Researcher: The target is an SRPBCC family protein from Pseudomonas, possibly a single domain of it. The site combines a helical stretch with nearby loops and strands, and the binder is a 73-residue minibinder with two helices.

Target sequence: MTNAYASIKIDVDADQIWQLMGGFGSLPDWLPFVVESQLSEGGRVRHLKDIEGNVIIERLLSFNEAEKSYRYTIIEGPAPIKDYDSTLRVLTDVSGKSAKVEWFCTFTATHISQAEAESLFTQFYQDGLTALKQAVEAR

Starting binder: DEEEEEEKEEIQARKAFYTFMIIAIVGLIKQIERSGGGDPKSEQLLEKLRSRLKVLQDLLEELEEEEEEREEN

In silico complex, binder last:
């Protein structure tokens, strides 16, 4: 079992972050390499297109508005993995005026070492959260 | 031979993954450049991203060279 985890602190209210991040179709609004997201199956599947025109398809596993969290998996994508279970969530800081965004997953690596897959996914999550912070703060 | 086919599949899988990571990093670099930052934090982030991009590009090139060597044998 392989794991990746990243987090970032953003000095805004959690509701502002969730407003941008919490829509399953919203990746093009904050993740720069994603240029298109089309929803199907009642909003449970997102068909992503990247800046090079490649397709990635992901399925929503659970969505919790109150906890500001959703989980998803990959149906089709370039990563040599299986059983991908990823969570994106916002946690309110107890001090009140900032929030923490976590992005983490479990998966089984195929055709690539566990250590390399963990490193690459962790870096990918860190970069995505950096982009999210920039997008939130630019509003 | 099964061993040769598995090694070929591994190379193709790693090429696809590195290519995906390259595309993701390029997207973030372009966003930062379009913002016209110029502040020290943005420049430091760009330097780190460009360095990581170079590493991935070199790894992809090494895989392409390995692929050519296996096809010649």
């Amino acid at each position: 079992m392989t794991n990746a985890y990243a987090s970032i602190k953003i000095d805004v209210d959690a509701d502002q972050i969730w407003q941008l991040m919490g829509g399953f179709g919203s990746l093009p609004d904050w993740l720069p390499f994603v240029v298109e997201s089309q929803l199907s199956e009642g909003g449970r599947v997102r068909h992503l297109k990247d800046i090079e025109g490649n397709v990635i398809i992901e399925r929503l596993l659970s969505f919790n508005e109150a906890e500001k969290s959703y989980r998803y998996t990959i149906i089709e994508g370039p990563a040599p993995i299986k059983d991908y279970d990823s969570t994106l969530r916002v946690l309110t800081d107890v001090s009140g005026k900032s929030a923490k965004v976590e992005w983490f997953c479990t998966f089984t690596a195929t055709h690539i070492s566990q250590a390399e897959a963990e490193s690459l996914f962790t870096q990918f999550y860190q970069d995505g959260l950096t982009a999210l912070k920039q997008a939130v703060e630019a509003r | 031979d099964e061993e040769e086919e598995e090694e070929k599949e591994e190379i193709q899988a790693r090429k696809a993954f590195y290519t995906f990571m390259i595309i993701a990093i390029v997207g973030l670099i372009k966003q930062i450049e379009r913002s016209g930052g110029g502040d020290p934090k943005s420049e430091q982030l760009l330097e780190k991203l460009r360095s990581r991009l170079k590493v991935l590009q070199d790894l992809l090139e090494e895989l392409e060279e390995e692929e050519e060597e296996r096809e010649e044998n």

Modeller: Every structure and effect here comes from computation, not measurement. Each mutant is compared with the baseline, the best binder so far. The binder's first helix supplies most of the starting contacts.

Researcher: How does the mutant with A13Q, R14N, F20I and L49V compare with the starting binder?

Modeller: It probably underperforms by a wide margin. Binder position 14 loses its salt bridge to target Glu116, and Ile20, smaller than phenylalanine, no longer reaches target Ile56 or Phe124. Gln13 adds a hydrogen bond to target Thr110, while Val49 makes no lasting contact. The losses may outweigh the gain, but no single substitution can be blamed.

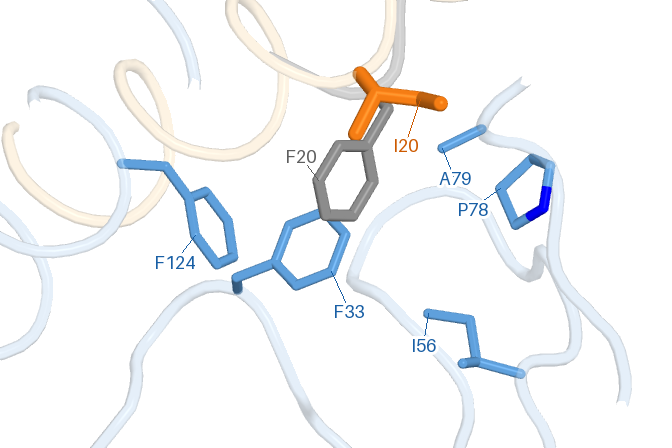
F20I beside target Phe33, Ile56, Pro78, Ala79 and Phe124, with the old side chain gray, the new one orange and target residues blue. Dashes in these pictures mark polar contacts in a single prediction; a bond that most other predictions lack is treated as absent in the text.

Researcher: Does Q31W disrupt association with the target?

Modeller: Yes, predicted association is weaker. Tryptophan keeps the contact with target Pro32 but drops glutamine's hydrogen bond to target Gln134. The large ring may be a poor fit at this partly polar edge.

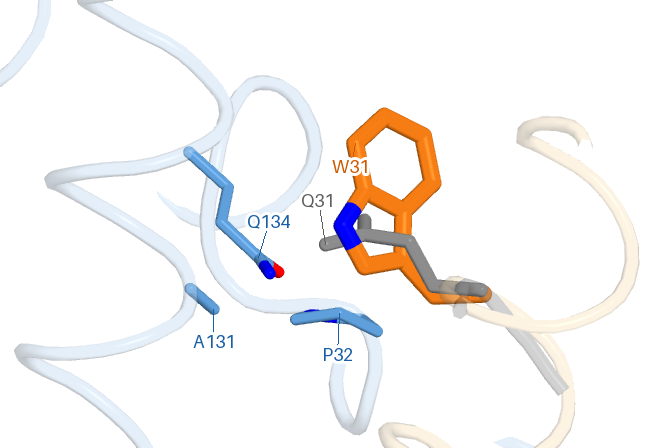
Q31W with target Pro32, Ala131 and Gln134.

Researcher: Does A16K compromise recognition?

Modeller: No, predicted recognition improves, and this mutant becomes the baseline. Lysine only grazes target Pro78, as alanine does, while the binder's Phe17 picks up target Ala117. These small shifts don't clearly explain the gain.

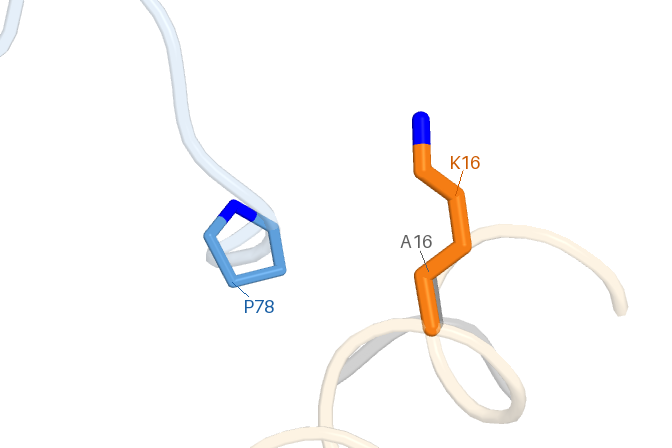
A16K with target Pro78.

Researcher: Is F17W likely to hurt the interaction?

Modeller: Yes, it likely hurts. Both rings lie against target Ala79, Pro80, Ile112, Ala117, Leu120 and Phe121, although the binder's neighbouring Tyr18 loses its packing against target Glu116. I infer that this hydrophobic pocket suits phenylalanine's size, so extra bulk brings no new partners.

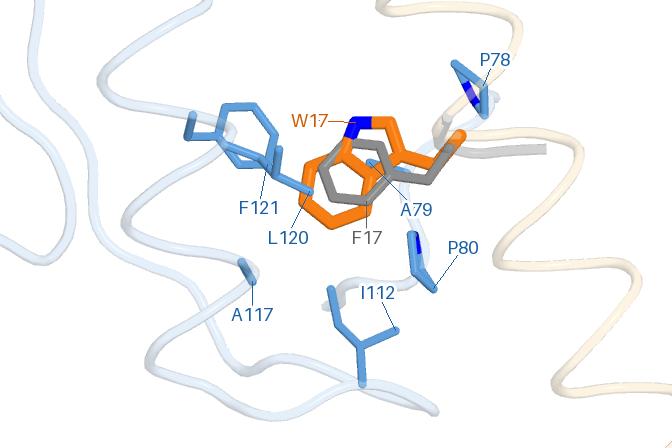
F17W among target Pro78, Ala79, Pro80, Ile112, Ala117, Leu120 and Phe121.

Researcher: Is binding worse or better with E9W, R14N, A24D and I32N?

Modeller: Much worse in the prediction, with no reliable binding arrangement. In the baseline, binder Ala24 sits against target Phe33 and Phe124, where burying an aspartate's charge would be costly. Losing the salt bridge from binder Arg14 could also contribute, and the four effects can't be separated.

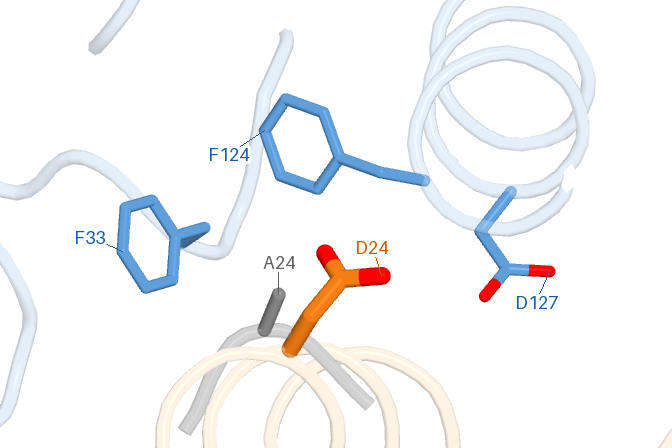
A24D with target Phe33, Phe124 and Asp127.

Researcher: How do E9D, A13V, F20M and L56F together compare with the baseline?

Modeller: They probably match it, so the baseline stays. Binder Met20 gives up target Ile56 and Pro78 but keeps Phe33 and Phe124 and adds Phe121. Asp9 still touches target His111, Val13 gains target Ile112, and Phe56 meets target Leu120. Flexible methionine may substitute for the ring, or the added packing may offset a loss.

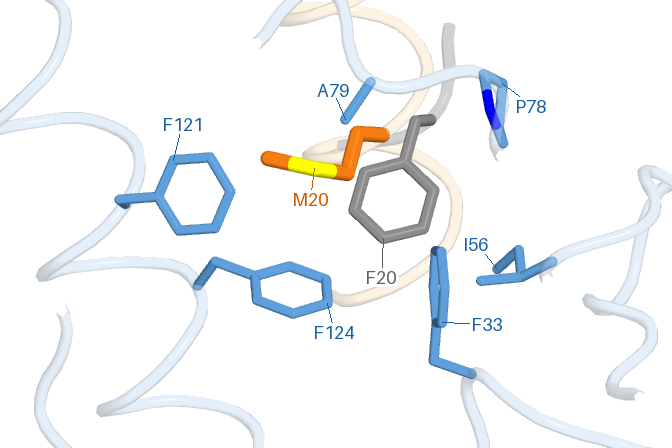
F20M with target Phe33, Ile56, Pro78, Ala79, Phe121 and Phe124.

Researcher: Does R34A disrupt association?

Modeller: No, modelled association is essentially unaffected. Neither side chain holds a contact with the target, so this charge seems dispensable.

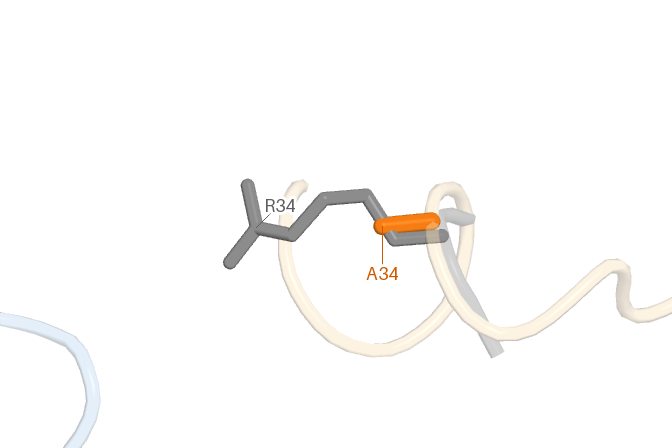
R34A, with no target residue close enough to draw.

Researcher: Does I23W compromise recognition?

Modeller: Yes, predicted recognition suffers. Isoleucine touches target Phe33, Asp50, Ile51 and Glu52, whereas tryptophan keeps only Ile51 and Glu52. The ring may be too bulky to settle against this loop.

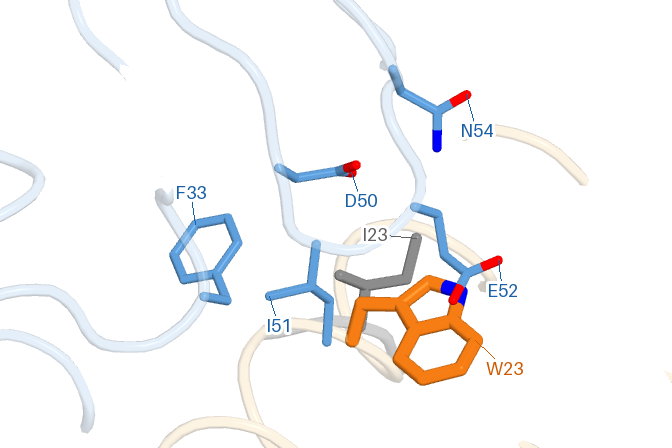
I23W with target Phe33, Asp50, Ile51, Glu52 and Asn54.

Researcher: Is L28Q likely to hurt the interaction?

Modeller: No, it probably stays the same. Glutamine trades leucine's contact with target Ala131 for a hydrogen bond to the backbone of target Asp127. Meanwhile, hydrogen bonds from binder Gln31 to target Gln134 and from binder Arg52 to target Gln123 disappear, so gains and losses may cancel. It also suggests that the lost bond alone doesn't explain Q31W.

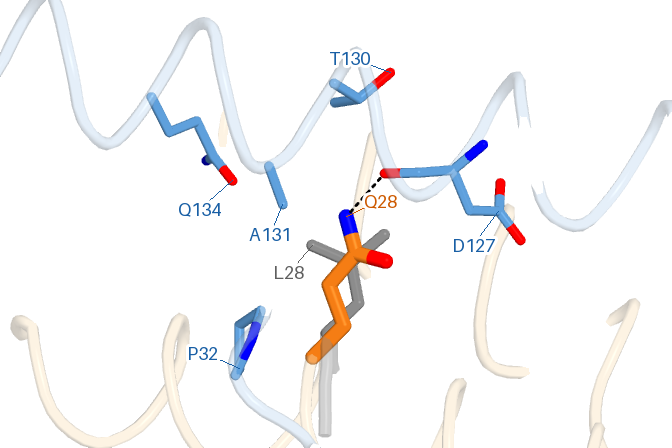
L28Q with target Pro32, Asp127, Thr130, Ala131 and Gln134.

Researcher: Is binding worse or better with G27A?

Modeller: Neither; predicted binding is about unchanged. The new methyl group turns glancing contacts with target Pro32 and Phe33 into packing, and alanine generally favors a helix. However, binder Ile23 loses target Phe33, which may offset that.

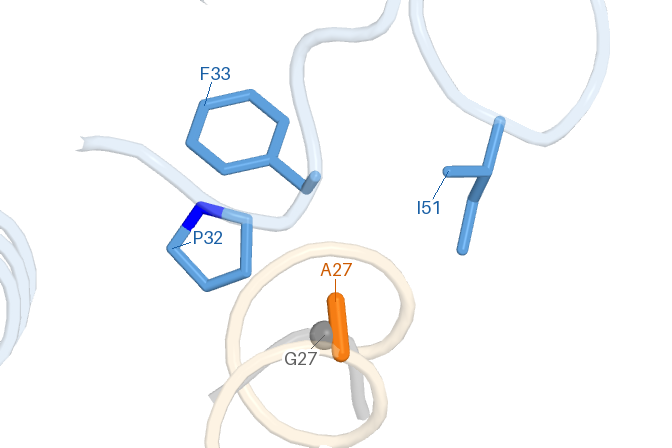
G27A with target Pro32, Phe33 and Ile51.

Researcher: How does E10A measure up against the baseline?

Modeller: It probably matches it. Glutamate only brushes target His111 and Ile112, and alanine rests against His111. The acidic group apparently contributes little.

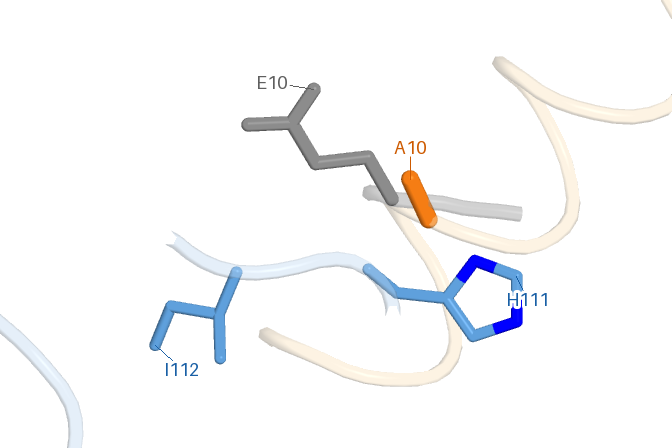
E10A with target His111 and Ile112.

Researcher: Do E10L, Y18F, M21Y and Q31D disrupt association?

Modeller: Yes, severely, according to the prediction. Without a hydroxyl, binder Phe18 cannot hydrogen-bond to target Glu116, and Asp31 loses the bond to target Gln134. Leu10 gains packing, and Tyr21 forms hydrogen bonds to target Asp127 and the backbone of Gln123 and Phe124. Yet binder Phe17 loses target Ile112 and Ala117. Tyrosine's bulk may shift the helix, though that is only one possible cause.

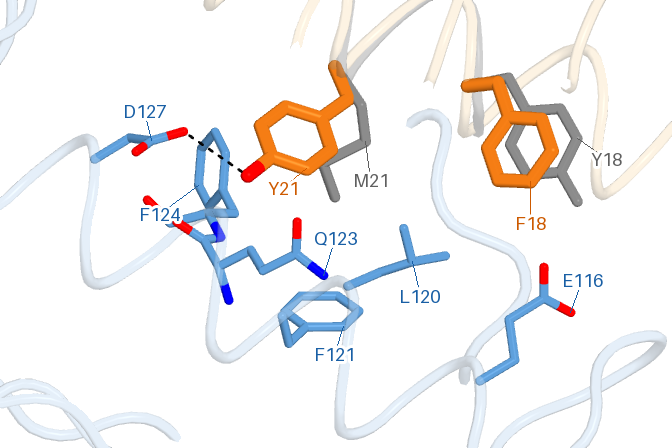
M21Y and Y18F with target Glu116, Leu120, Phe121, Gln123, Phe124 and Asp127.

Researcher: Do R14K, F17S, I23F and R52K compromise recognition?

Modeller: Yes, predicted recognition falls sharply, and the binder has no dependable placement. Serine is too small and polar to fill the pocket that binder Phe17 occupies, making it a plausible culprit. But the lysines may not reproduce the arginines' salt bridges to target Glu116 and Asp127, and position 23 again gets a ring.

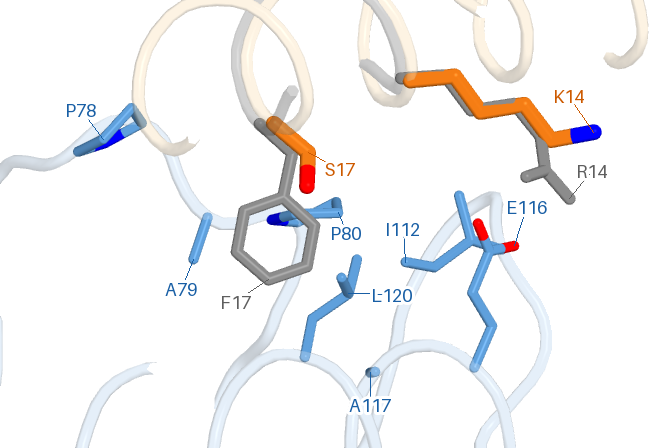
F17S and R14K, overlaid on the baseline's pose, with target Pro78, Ala79, Pro80, Ile112, Glu116, Ala117 and Leu120.

Researcher: Are E9L, R14Q, I23T and R52Y likely to hurt the interaction?

Modeller: Yes, likely a great deal, and no convincing complex emerges. Neutral replacements for binder Arg14 and Arg52 cannot form salt bridges to target Glu116 and Asp127. That may matter even with the aromatic core retained, although the other two substitutions could contribute.

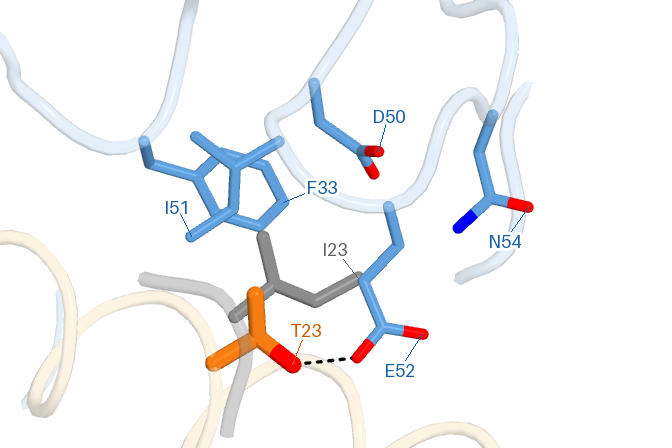
I23T with target Phe33, Asp50, Ile51, Glu52 and Asn54.

Researcher: Is binding worse or better with I25R?

Modeller: Neither, by the prediction. Isoleucine scarcely reaches the target, while arginine makes a hydrogen bond to target Gln123 and a salt bridge to target Asp127. Binder Arg52 loses its own bridge to Asp127, so one arginine seems simply to replace the other.

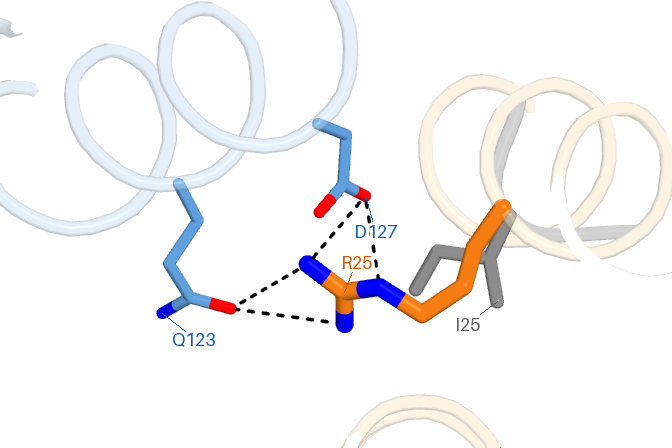
I25R with target Gln123 and Asp127.

Researcher: How does combining E10A, M21L, G27A and L28Q compare with the baseline?

Modeller: It probably outperforms it and becomes the new baseline, keeping Lys16. Binder Leu21 retains methionine's contacts with target Leu120 and Phe124, and Ala10 touches target His111. Ala27 and Gln28 both meet target Pro32, and Gln28 bonds to the backbone of target Asp127. On the second helix, Leu45 and Leu49 now lie against target Thr130 and Asp127, respectively. Three of these substitutions look neutral alone, but M21L is never isolated, so the gain could come from it or from the combination.

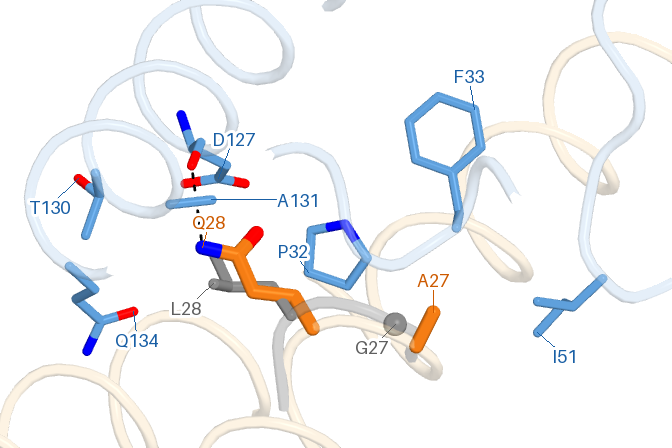
L28Q and G27A with target Pro32, Phe33, Ile51, Asp127, Thr130, Ala131 and Gln134.

Researcher: Do F17A, F20Q, L21T and R52G disrupt association?

Modeller: Yes, predicted association is far weaker, with no trustworthy pose. Three hydrophobic side chains that cover the target from Pro78 and Pro80 to Leu120 and Phe124 become small or polar. Glycine also removes the bridge to target Asp127 and may loosen the second helix. Any of these could contribute.

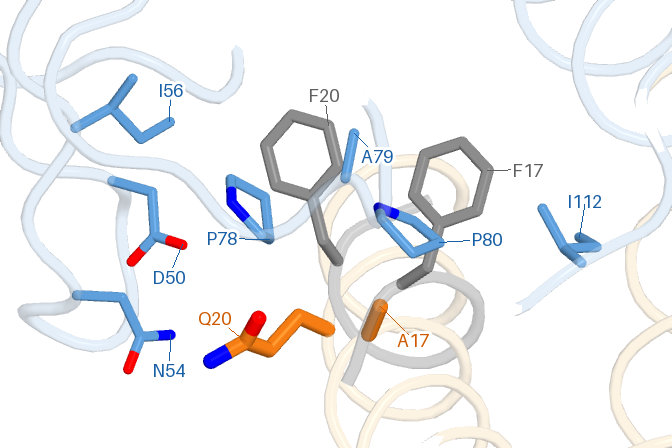
F17A and F20Q, overlaid on the baseline's pose, with target Asp50, Asn54, Ile56, Pro78, Ala79, Pro80 and Ile112.

Researcher: Does K41E compromise recognition?

Modeller: No, computed recognition is about the same. Lysine has no regular partner, and glutamate only grazes target Lys133, apparently too loosely for the opposite charges to help.

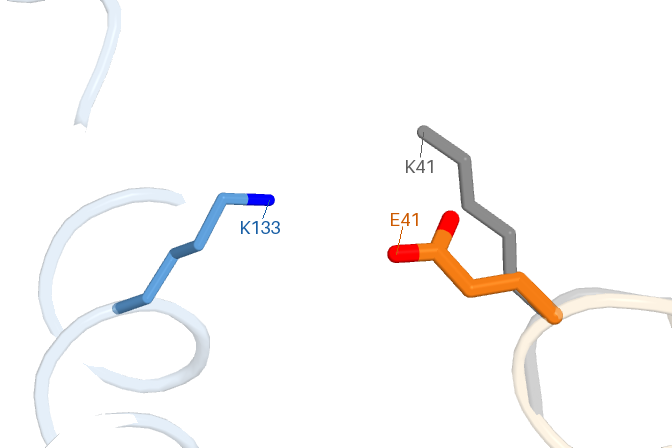
K41E with target Lys133.

Researcher: Are I23T, I32V, L56Y and E72A likely to hurt the interaction?

Modeller: No, it probably stays the same, and the baseline holds. Binder Thr23 keeps isoleucine's contacts with target Ile51 and Glu52, suggesting that a compact polar residue is tolerated here. Tyr56 gains target Leu120 and a hydrogen bond to target Gln123, while binder Arg52 loses its bond to target Gln126. Positions 32 and 72 have little or no contact.

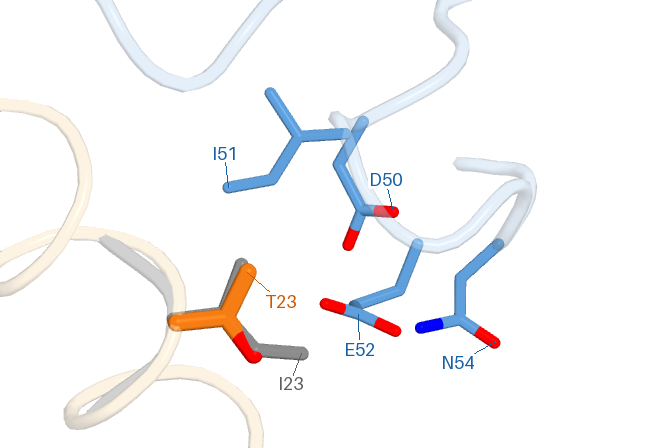
I23T with target Asp50, Ile51, Glu52 and Asn54.

Researcher: Which design is best overall?

Modeller: The one carrying E10A, A16K, M21L, G27A and L28Q. It is predicted to bind better than the start, with a confidently modelled interface.

Final binder: DEEEEEEKEAIQARKKFYTFLIIAIVAQIKQIERSGGGDPKSEQLLEKLRSRLKVLQDLLEELEEEEEEREEN

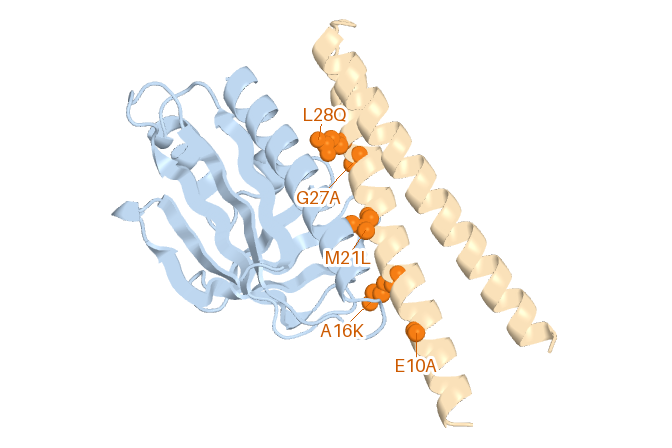
The final complex, with the target pale blue, the binder pale orange and side chains that differ from the start as orange spheres.

Researcher: What does this target want from a binder?

Modeller: The predictions favor a hydrophobic helix face. Phe17 fills the pocket around target Pro80, Ile112, Leu120 and Phe121. Phe20, or possibly methionine there, covers target Phe33 and Phe124, and Leu21 meets target Leu120 and Phe124. Small alanines at binder positions 24 and 27 fit against target Phe33, with a compact side chain at 23.

Around that core, they favor Lys16, for unclear reasons, Tyr18 bonding to target Glu116, Gln28 and Arg52 engaging target Asp127, and glutamine at 31. Arg14 is worth keeping too, although its salt bridge is absent from the final model. Support for Arg14, Tyr18, Gln28 and Arg52 comes from grouped substitutions.

They disfavor tryptophan at 17, 23 or 31, and combinations that strip the hydrophobic core or put charge into it. Extra hydrogen bonds and salt bridges bring no assured gain in predicted binding when they displace existing contacts.